The target, an Mth938-like domain-containing protein: MSLLTEANFGASLPIDGYGPGFFRVAGEVHYGNLWLMADQKGDWGGLDDFAALEALSGQIDLLFVGTGPQLAHLPKPLVDALEARGIMCEPMATPTAARSYNVLLSEGRRVGCALLAMPEKV

The starting binder, a nanobody: QVQLQESGGGLVQAGGSLRLSCAASGRTDSIDLMGWYRQAPGKEREFVATILRSGFALYADSVKGRFTISRDNAKNTVYLQMNSLKPEDTAVYYCAALDEGLGDGGSLRLHYDYWGQGTQVTVSS

Backbone model:
Amino acid sequence: MSLLTEANFGASLPIDGYGPGFFRVAGEVHYGNLWLMADQKGDWGGLDDFAALEALSGQIDLLFVGTGPQLAHLPKPLVDALEARGIMCEPMATPTAARSYNVLLSEGRRVGCALLAMPEKV
Amino acid sequence: QVQLQESGGGLVQAGGSLRLSCAASGRTDSIDLMGWYRQAPGKEREFVATILRSGFALYADSVKGRFTISRDNAKNTVYLQMNSLKPEDTAVYYCAALDEGLGDGGSLRLHYDYWGQGTQVTVSS
């Protein structure tokens, strides 16, 4: 199986790429932290922003949480709030979370992501 | 530079069980997602199950309650326990793995990085 460079996502929004402080989503640049689910996207306030992610209840089973350049622990309040709504959280480094979201999205799974943008400075 | 080796396939009667294994070898310390896919004759390859490094598992609707994916991170091995097998489960089963390493950035690699060669599962009625 070759690389998934021409996968058909239908109306769903894949992450095409990323760089310092931004993501490219379905050909459009998004600056700052991002949440994505199926055909919806929006700004995310980061690990303390529960409200943006609570609206995903009933729409996804799994949320990949991109924690920046390296894996970090998620705040317990965030995890508790999402699990109470039936959403399992999986923390990953942001690049890994974006790839994992795309792979499972392309397989028709009910997944979303919430990603901290990669830093401007390394 | 990672190789995936499936084993445990075979012939089984409907209602029976099989356990598939997939051992990853090579530079495996950055493997994150691992999963199983299957391809029946004349059909497209389809998702069966995936398991995250944390142990969280996702399943295709057609196998929920019958199949269980698990992994041993120390051995970089993933298992698929298949119970209550049906003739429609007949397929070649492929193991796949996602390496957490990325290229230079800009464009994402949107698919599993490594695939096994497959193991045949045949369920007779």

Every structure and binding outcome here comes from computation, not measurement. Residues are numbered sequentially along each chain, not by an antibody scheme.

The site centres on a helical stretch of the target, from P95 to E107, flanked by strands carrying D16 to Y18 and L62, F64, M88 and E90. The binder's CDR3 loop reaches the first of these patches and its CDR2 the second, while all three CDRs and the framework touch the helix. Each round edits the reference, the best binder so far.

Round 1 makes S54L and L110Y. In CDR2, S54 hydrogen-bonds to target E90; in CDR3, L110 touches target L4, F9 and N102. The edited binder is predicted to be a comparable hit to the reference, which stays. Leucine rests against target E90 without the hydrogen bond, and tyrosine trades target L4 for A7. Either both edits are tolerated or their effects cancel.

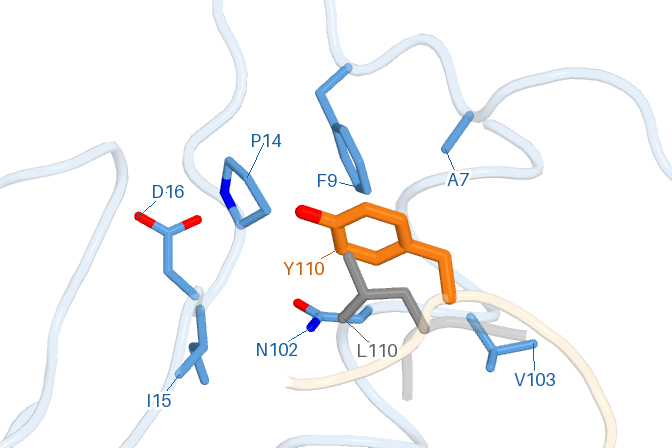
L110Y near target A7, F9 and N102, with the old side chain gray, the new one orange and target residues blue. The close-ups each come from a single predicted structure, whose polar contacts are dashed; the text follows the consensus of the predictions, so the two can differ.

Round 2 pairs L52F in CDR2 with E100S in CDR3. Binder L52 lies against target L62, F64 and E90, and binder E100 contacts target T96. Following these edits, the modelled complex shows impaired binding, and both are dropped. No reliable pose emerges, so crowding by phenylalanine and lost reach with serine are only guesses.

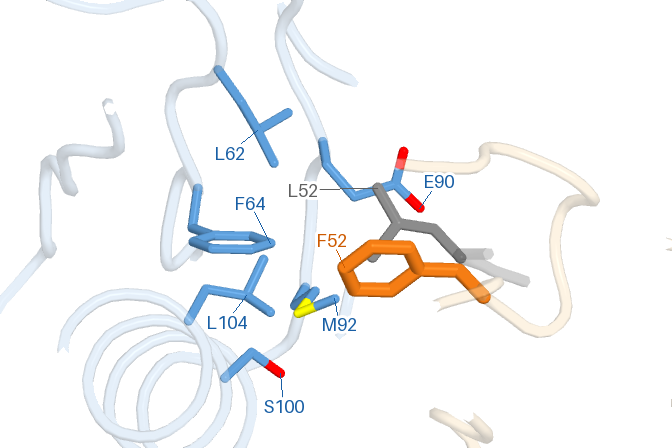
L52F near target L62, F64 and E90.

Round 3 makes L98F and G101S in CDR3. Binder L98 sits on target R99 and S100, while G101 has no lasting partner. The pair probably impairs binding, by the prediction, and is discarded. The binder cannot be placed with confidence; a ring may be too bulky against the helix, or the loop may need glycine's flexibility.

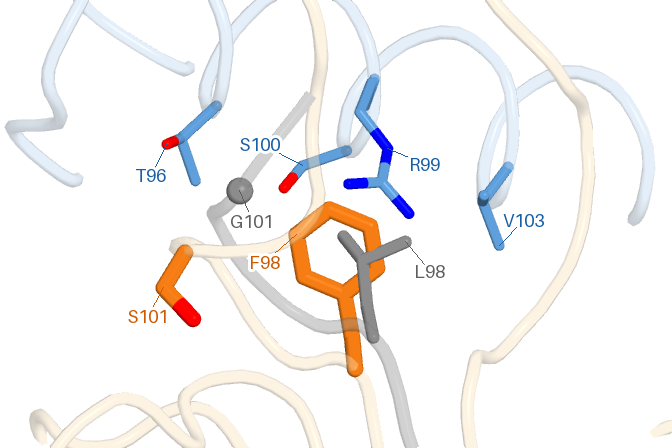
L98F and G101S near target T96, R99, S100 and V103.

Round 4 tries G105P, at a CDR3 glycine with no steady hold on the target. Binding rises, per the model, and this design becomes the reference. Proline lies against target Y18, and their backbones hydrogen-bond. Elsewhere binder L58 gains target L104, although binder E100 loses its backbone bond to target T96. Proline plausibly steadies the loop while offering the tyrosine a nonpolar surface.

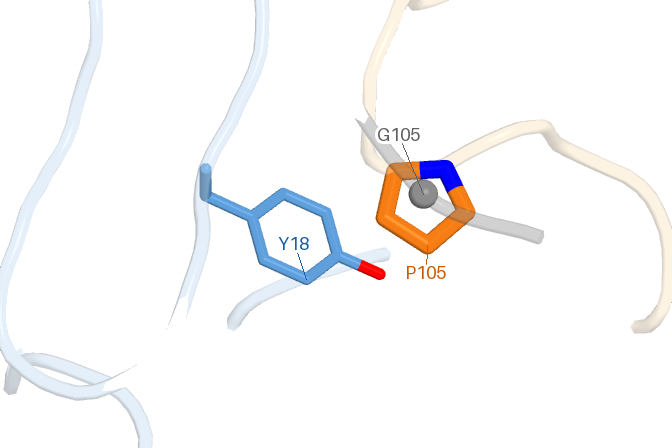
G105P beside target Y18.

Round 5 makes T50W, where the CDR2 threonine touches target L104. This binder is predicted to be a far weaker hit than the reference and is rejected. There is no trustworthy pose to inspect, but tryptophan likely needs more room than this spot allows.

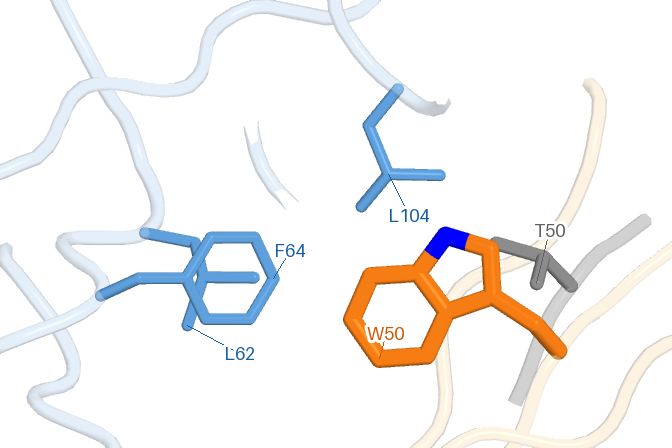
T50W near target L62, F64 and L104.

Round 6 combines D99Y and G103L in CDR3. Binder D99 has a backbone hydrogen bond with target R99, which binder G103 only grazes. The resulting complex shows impaired predicted binding, so the reference stands. Leucine meets target R99 and makes a backbone bond with target Y18, but the new tyrosine hardly touches R99, and binder L102 and P105 lose their backbone bonds to the target. The loop seems to shift, perhaps because an acid near the arginine is gone, though neither edit is isolated.

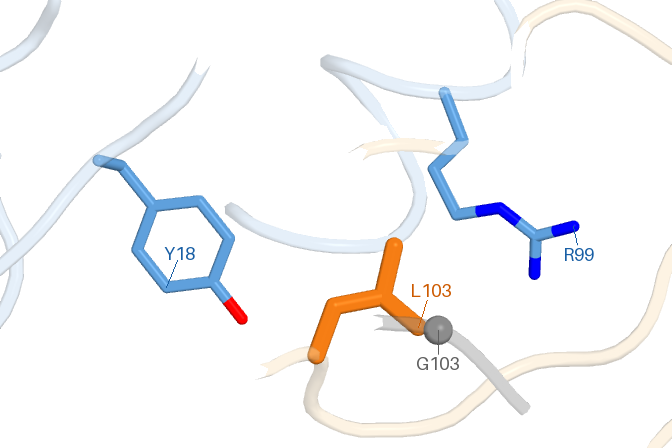
G103L near target Y18 and R99.

Round 7 makes E100D, shortening the CDR3 acid that rests on target T96. The model suggests this impairs binding, and glutamate stays. Aspartate still touches T96, while binder P105 loses its backbone bond to target Y18. With charge unchanged, length may matter, but the contacts do not settle why.

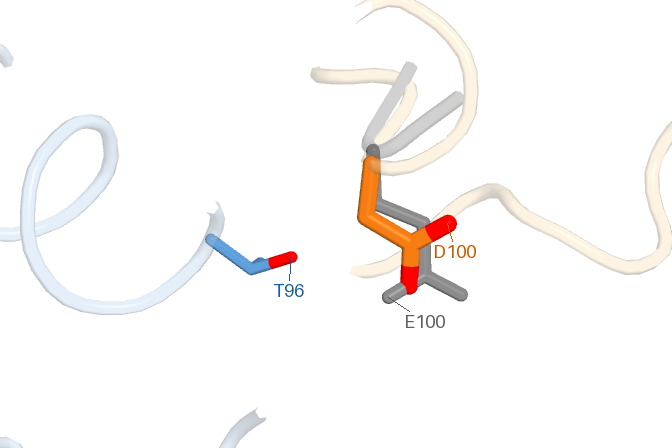
E100D beside target T96.

Round 8 tries L110P, at a leucine that now touches only target N102. Modelled binding rises, and the edit joins the reference. Proline keeps that contact and adds target A7, F9 and S106. Its compact, rigid ring probably fits well between the target's N-terminal loop and the helix.

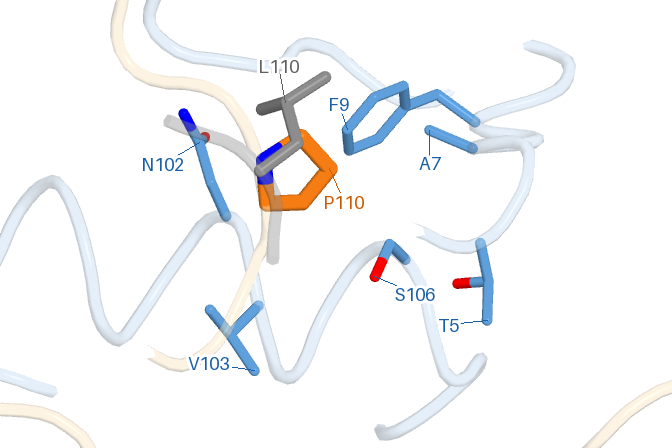
L110P near target A7, F9, N102 and S106.

Round 9 makes L98W, at the CDR3 leucine lying on target R99. The result is a far weaker predicted hit than the reference and is set aside. Again no dependable pose appears. Together with round 3, this suggests that aromatic side chains are too large here.

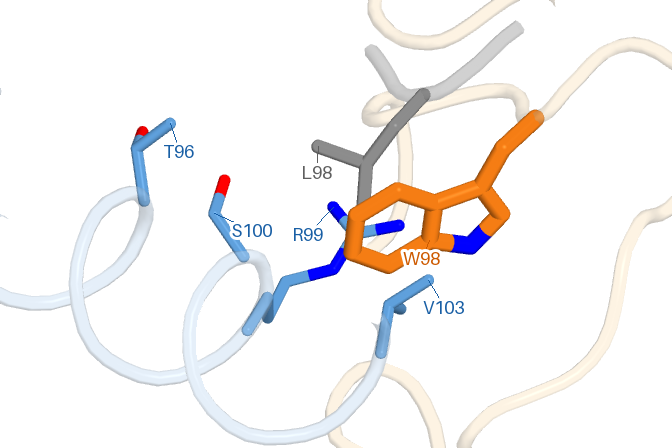
L98W near target T96, R99, S100 and V103.

Round 10 makes L108F. This CDR3 leucine nestles against target I15, D16, G17 and Y18, with backbone hydrogen bonds to target D16 and N102. Following the edit, the computed complex shows severely impaired binding, so leucine stays. Phenylalanine exchanges target G17 and Y18 for A98 and R99 and loses those bonds; binder D99 and P105 lose theirs too. The ring probably cannot sit where leucine does, and displaces the loop.

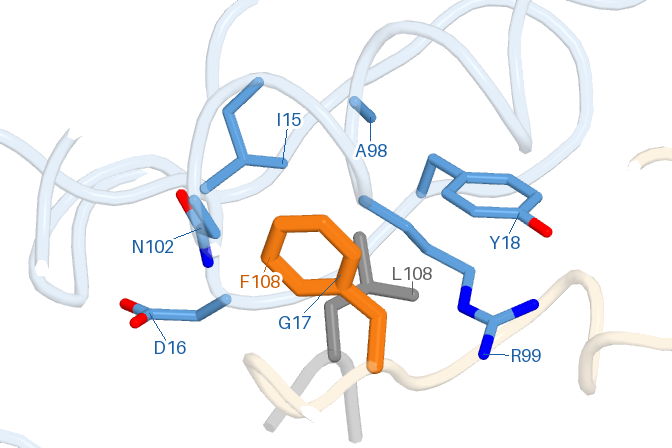
L108F near target I15, D16, G17, Y18 and N102.

Round 11 pairs G106H and H111T in CDR3. Binder G106 brushes target D16, and binder H111 has a backbone bond with target R99. The pair is expected to improve binding, and both edits carry forward. The new histidine makes a backbone bond with target R24, threonine keeps the bond to R99, and binder L108 gains target A98. The loop may be better seated, but neither edit can be credited alone.

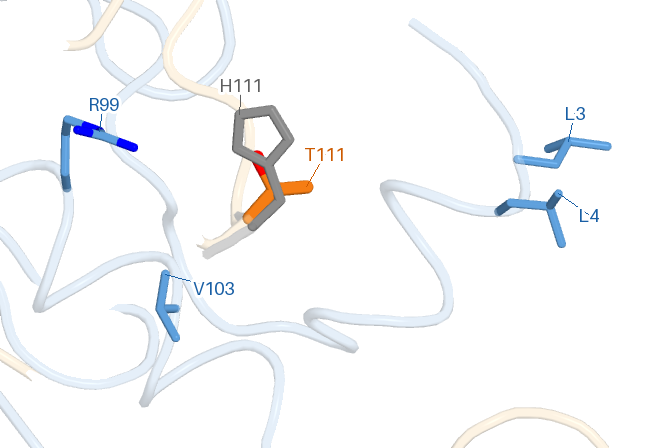
H111T near target L3, L4, R99 and V103.

Round 12 tries P105I and L108M, at binder residues that both touch target Y18, with the leucine also covering target I15 to G17. Binding drops, per the model, and neither is kept. Isoleucine scarcely reaches Y18, and methionine loses target G17 and the backbone bond to target D16. Both replacements are nonpolar, so shape and stiffness probably matter along this strand.

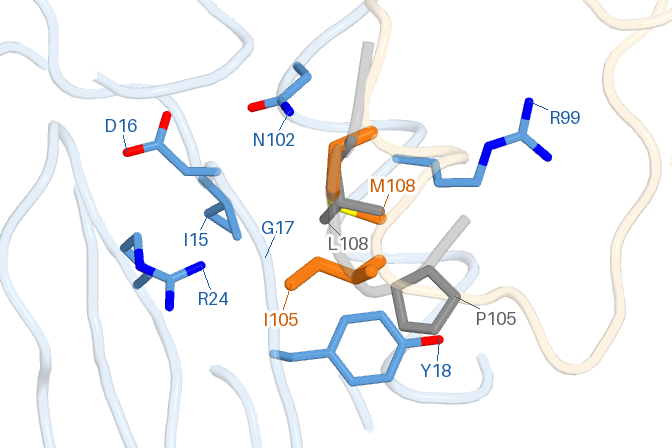
L108M and P105I near target I15, D16, G17 and Y18.

Round 13 makes T50N, at the CDR2 threonine against target L104. This binder is computed to be a far weaker hit, and threonine stays. Asparagine hydrogen-bonds to target E107 but leaves L104, while binder D32, L33 and L52 lose target T96, S100 and L62, respectively. A new hydrogen bond apparently cannot pay for disturbed packing. Read with round 5, the position seems to need a small, partly nonpolar side chain.

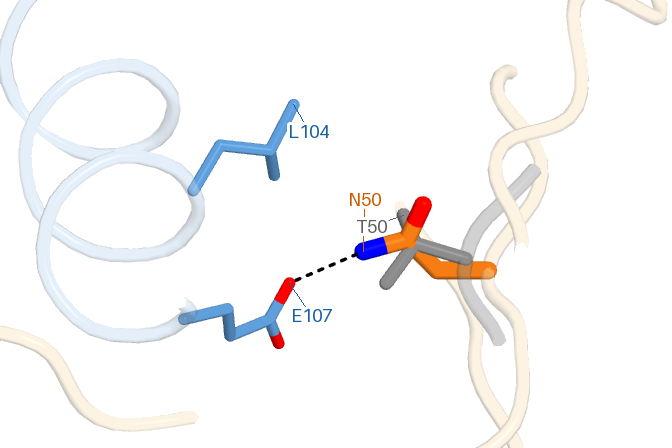
T50N near target L104 and E107.

Round 14 makes G103V and S107N, at CDR3 residues that only skim target R99 and D16, respectively. Following these edits, the modelled complex shows improved binding and becomes the reference. Valine settles on target P95 and R99, while asparagine remains marginal. Hydrogen bonds rearrange: binder E100 and R109 gain them, and binder D99, L102 and H106 lose them. Valine filling space beside the helix is a plausible explanation, although it is not tested alone.

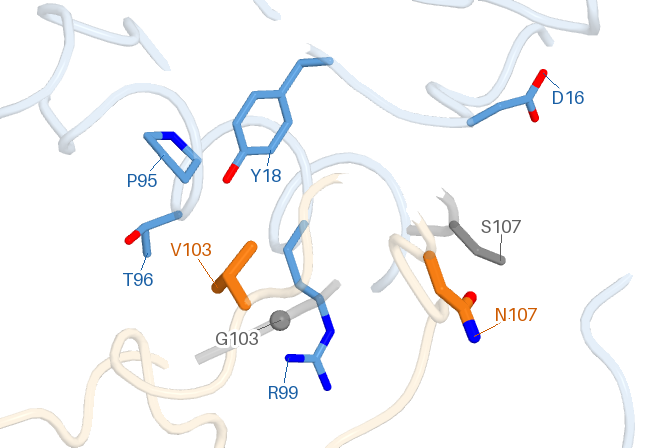
G103V and S107N near target D16, P95 and R99.

Round 15 makes P105L, at the proline that lies on target Y18 and bonds to its backbone. The prediction is that this impairs binding, so proline stays. Leucine still touches Y18 and makes a backbone bond with it, but binder D32 leaves target T96, and binder S54 and E100 lose hydrogen bonds. Proline's contribution probably includes restraining the loop.

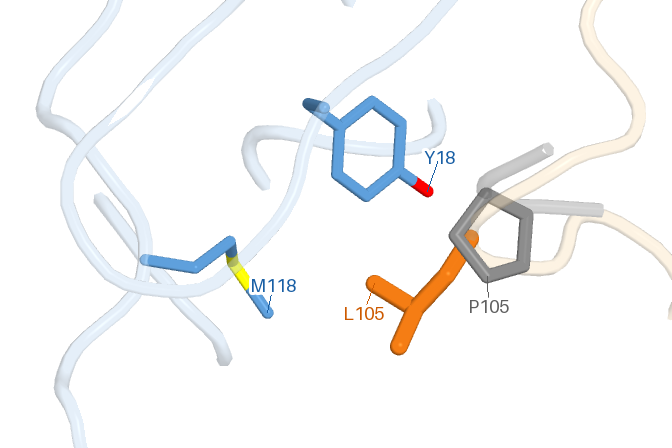
P105L near target Y18 and M118.

Round 16 tries V103D and P105G, replacing the binder's valine on target P95 and R99 and its proline on target Y18. Binding drops sharply, per the model, and the reference stands. Aspartate keeps valine's partners and adds a hydrogen bond to Y18; glycine keeps the backbone bond but loses the packing. The contacts alone hardly explain so large a fall. A looser loop and the cost of partly burying a charge are both candidates.

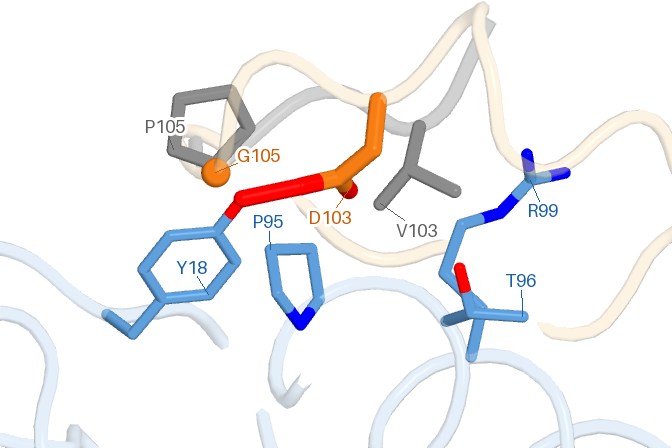
V103D and P105G near target Y18, P95 and R99.

Round 17 combines D32M and P110Y. In CDR1, D32 touches target T96 and sits near the like-charged target E90; binder P110 touches target A7, F9 and N102. The edited binder is a weaker predicted hit and is not kept. Methionine removes the charge and adds target M92, while tyrosine trades target A7 for S106. Binder V103 and L108 both leave target R99. Losing proline may unsettle CDR3, but the methionine's share is unknown.

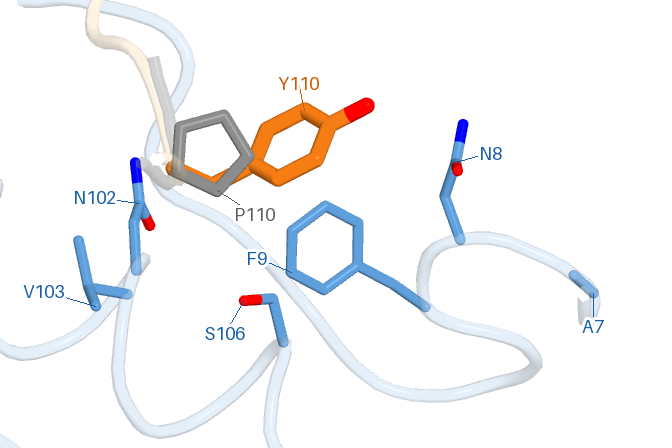
P110Y near target A7, F9, N102 and S106.

Round 18 makes D104S, at a CDR3 residue with no regular target partner. Following the edit, the complex shows essentially unchanged predicted binding, and the reference is retained. Serine just brushes target Y18. Binder P105 loses its backbone bond to Y18 at no evident cost, which suggests that this bond alone is not decisive.

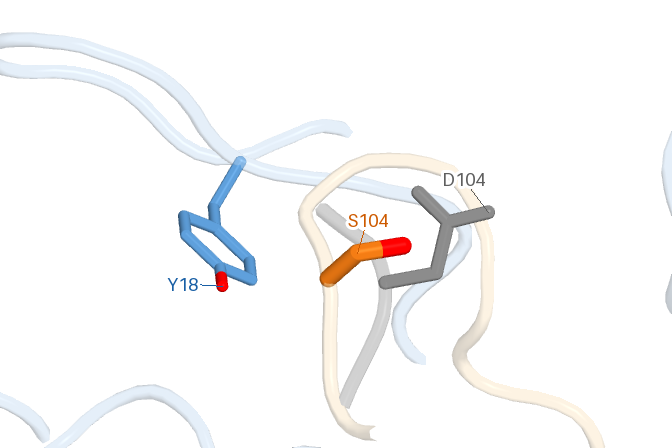
D104S beside target Y18.

The best design overall is the one from round 14: QVQLQESGGGLVQAGGSLRLSCAASGRTDSIDLMGWYRQAPGKEREFVATILRSGFALYADSVKGRFTISRDNAKNTVYLQMNSLKPEDTAVYYCAALDEGLVDPHNLRPTYDYWGQGTQVTVSS

It carries G103V, G105P, G106H, S107N, L110P and H111T, all in CDR3. It is predicted to bind far better than the start, with a confidently modelled interface.

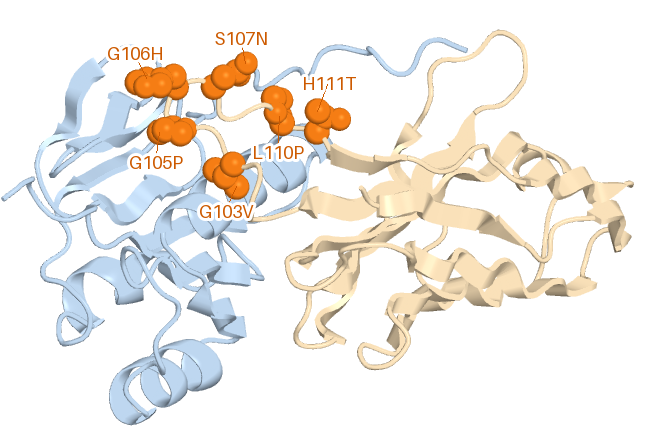
The whole final complex, with the target pale blue, the binder pale orange and side chains that differ from the start as orange spheres.

For this target, the predictions favor a CDR3 that fits compact nonpolar side chains around the helix and the neighbouring strand. The clearest gains are binder P105 on target Y18 and binder P110 against target A7, F9 and N102. Leucine suits binder position 108, along target I15 to Y18. Valine at 103, on target P95 and R99, is favored only as part of a paired edit, as are binder H106, N107 and T111.

The predictions also favor keeping the binder's small T50 on target L104, its aliphatic L98 on target R99 and the longer acid, E100, at target T96. Binder L52 and F56 cover the nonpolar patch around target L62, and binder D113 forms a salt bridge with target R99, though none is tested alone. What to avoid, by these models, is aromatic bulk at binder positions 50, 98 and 108, replacing the two prolines, and giving up close packing for an extra hydrogen bond.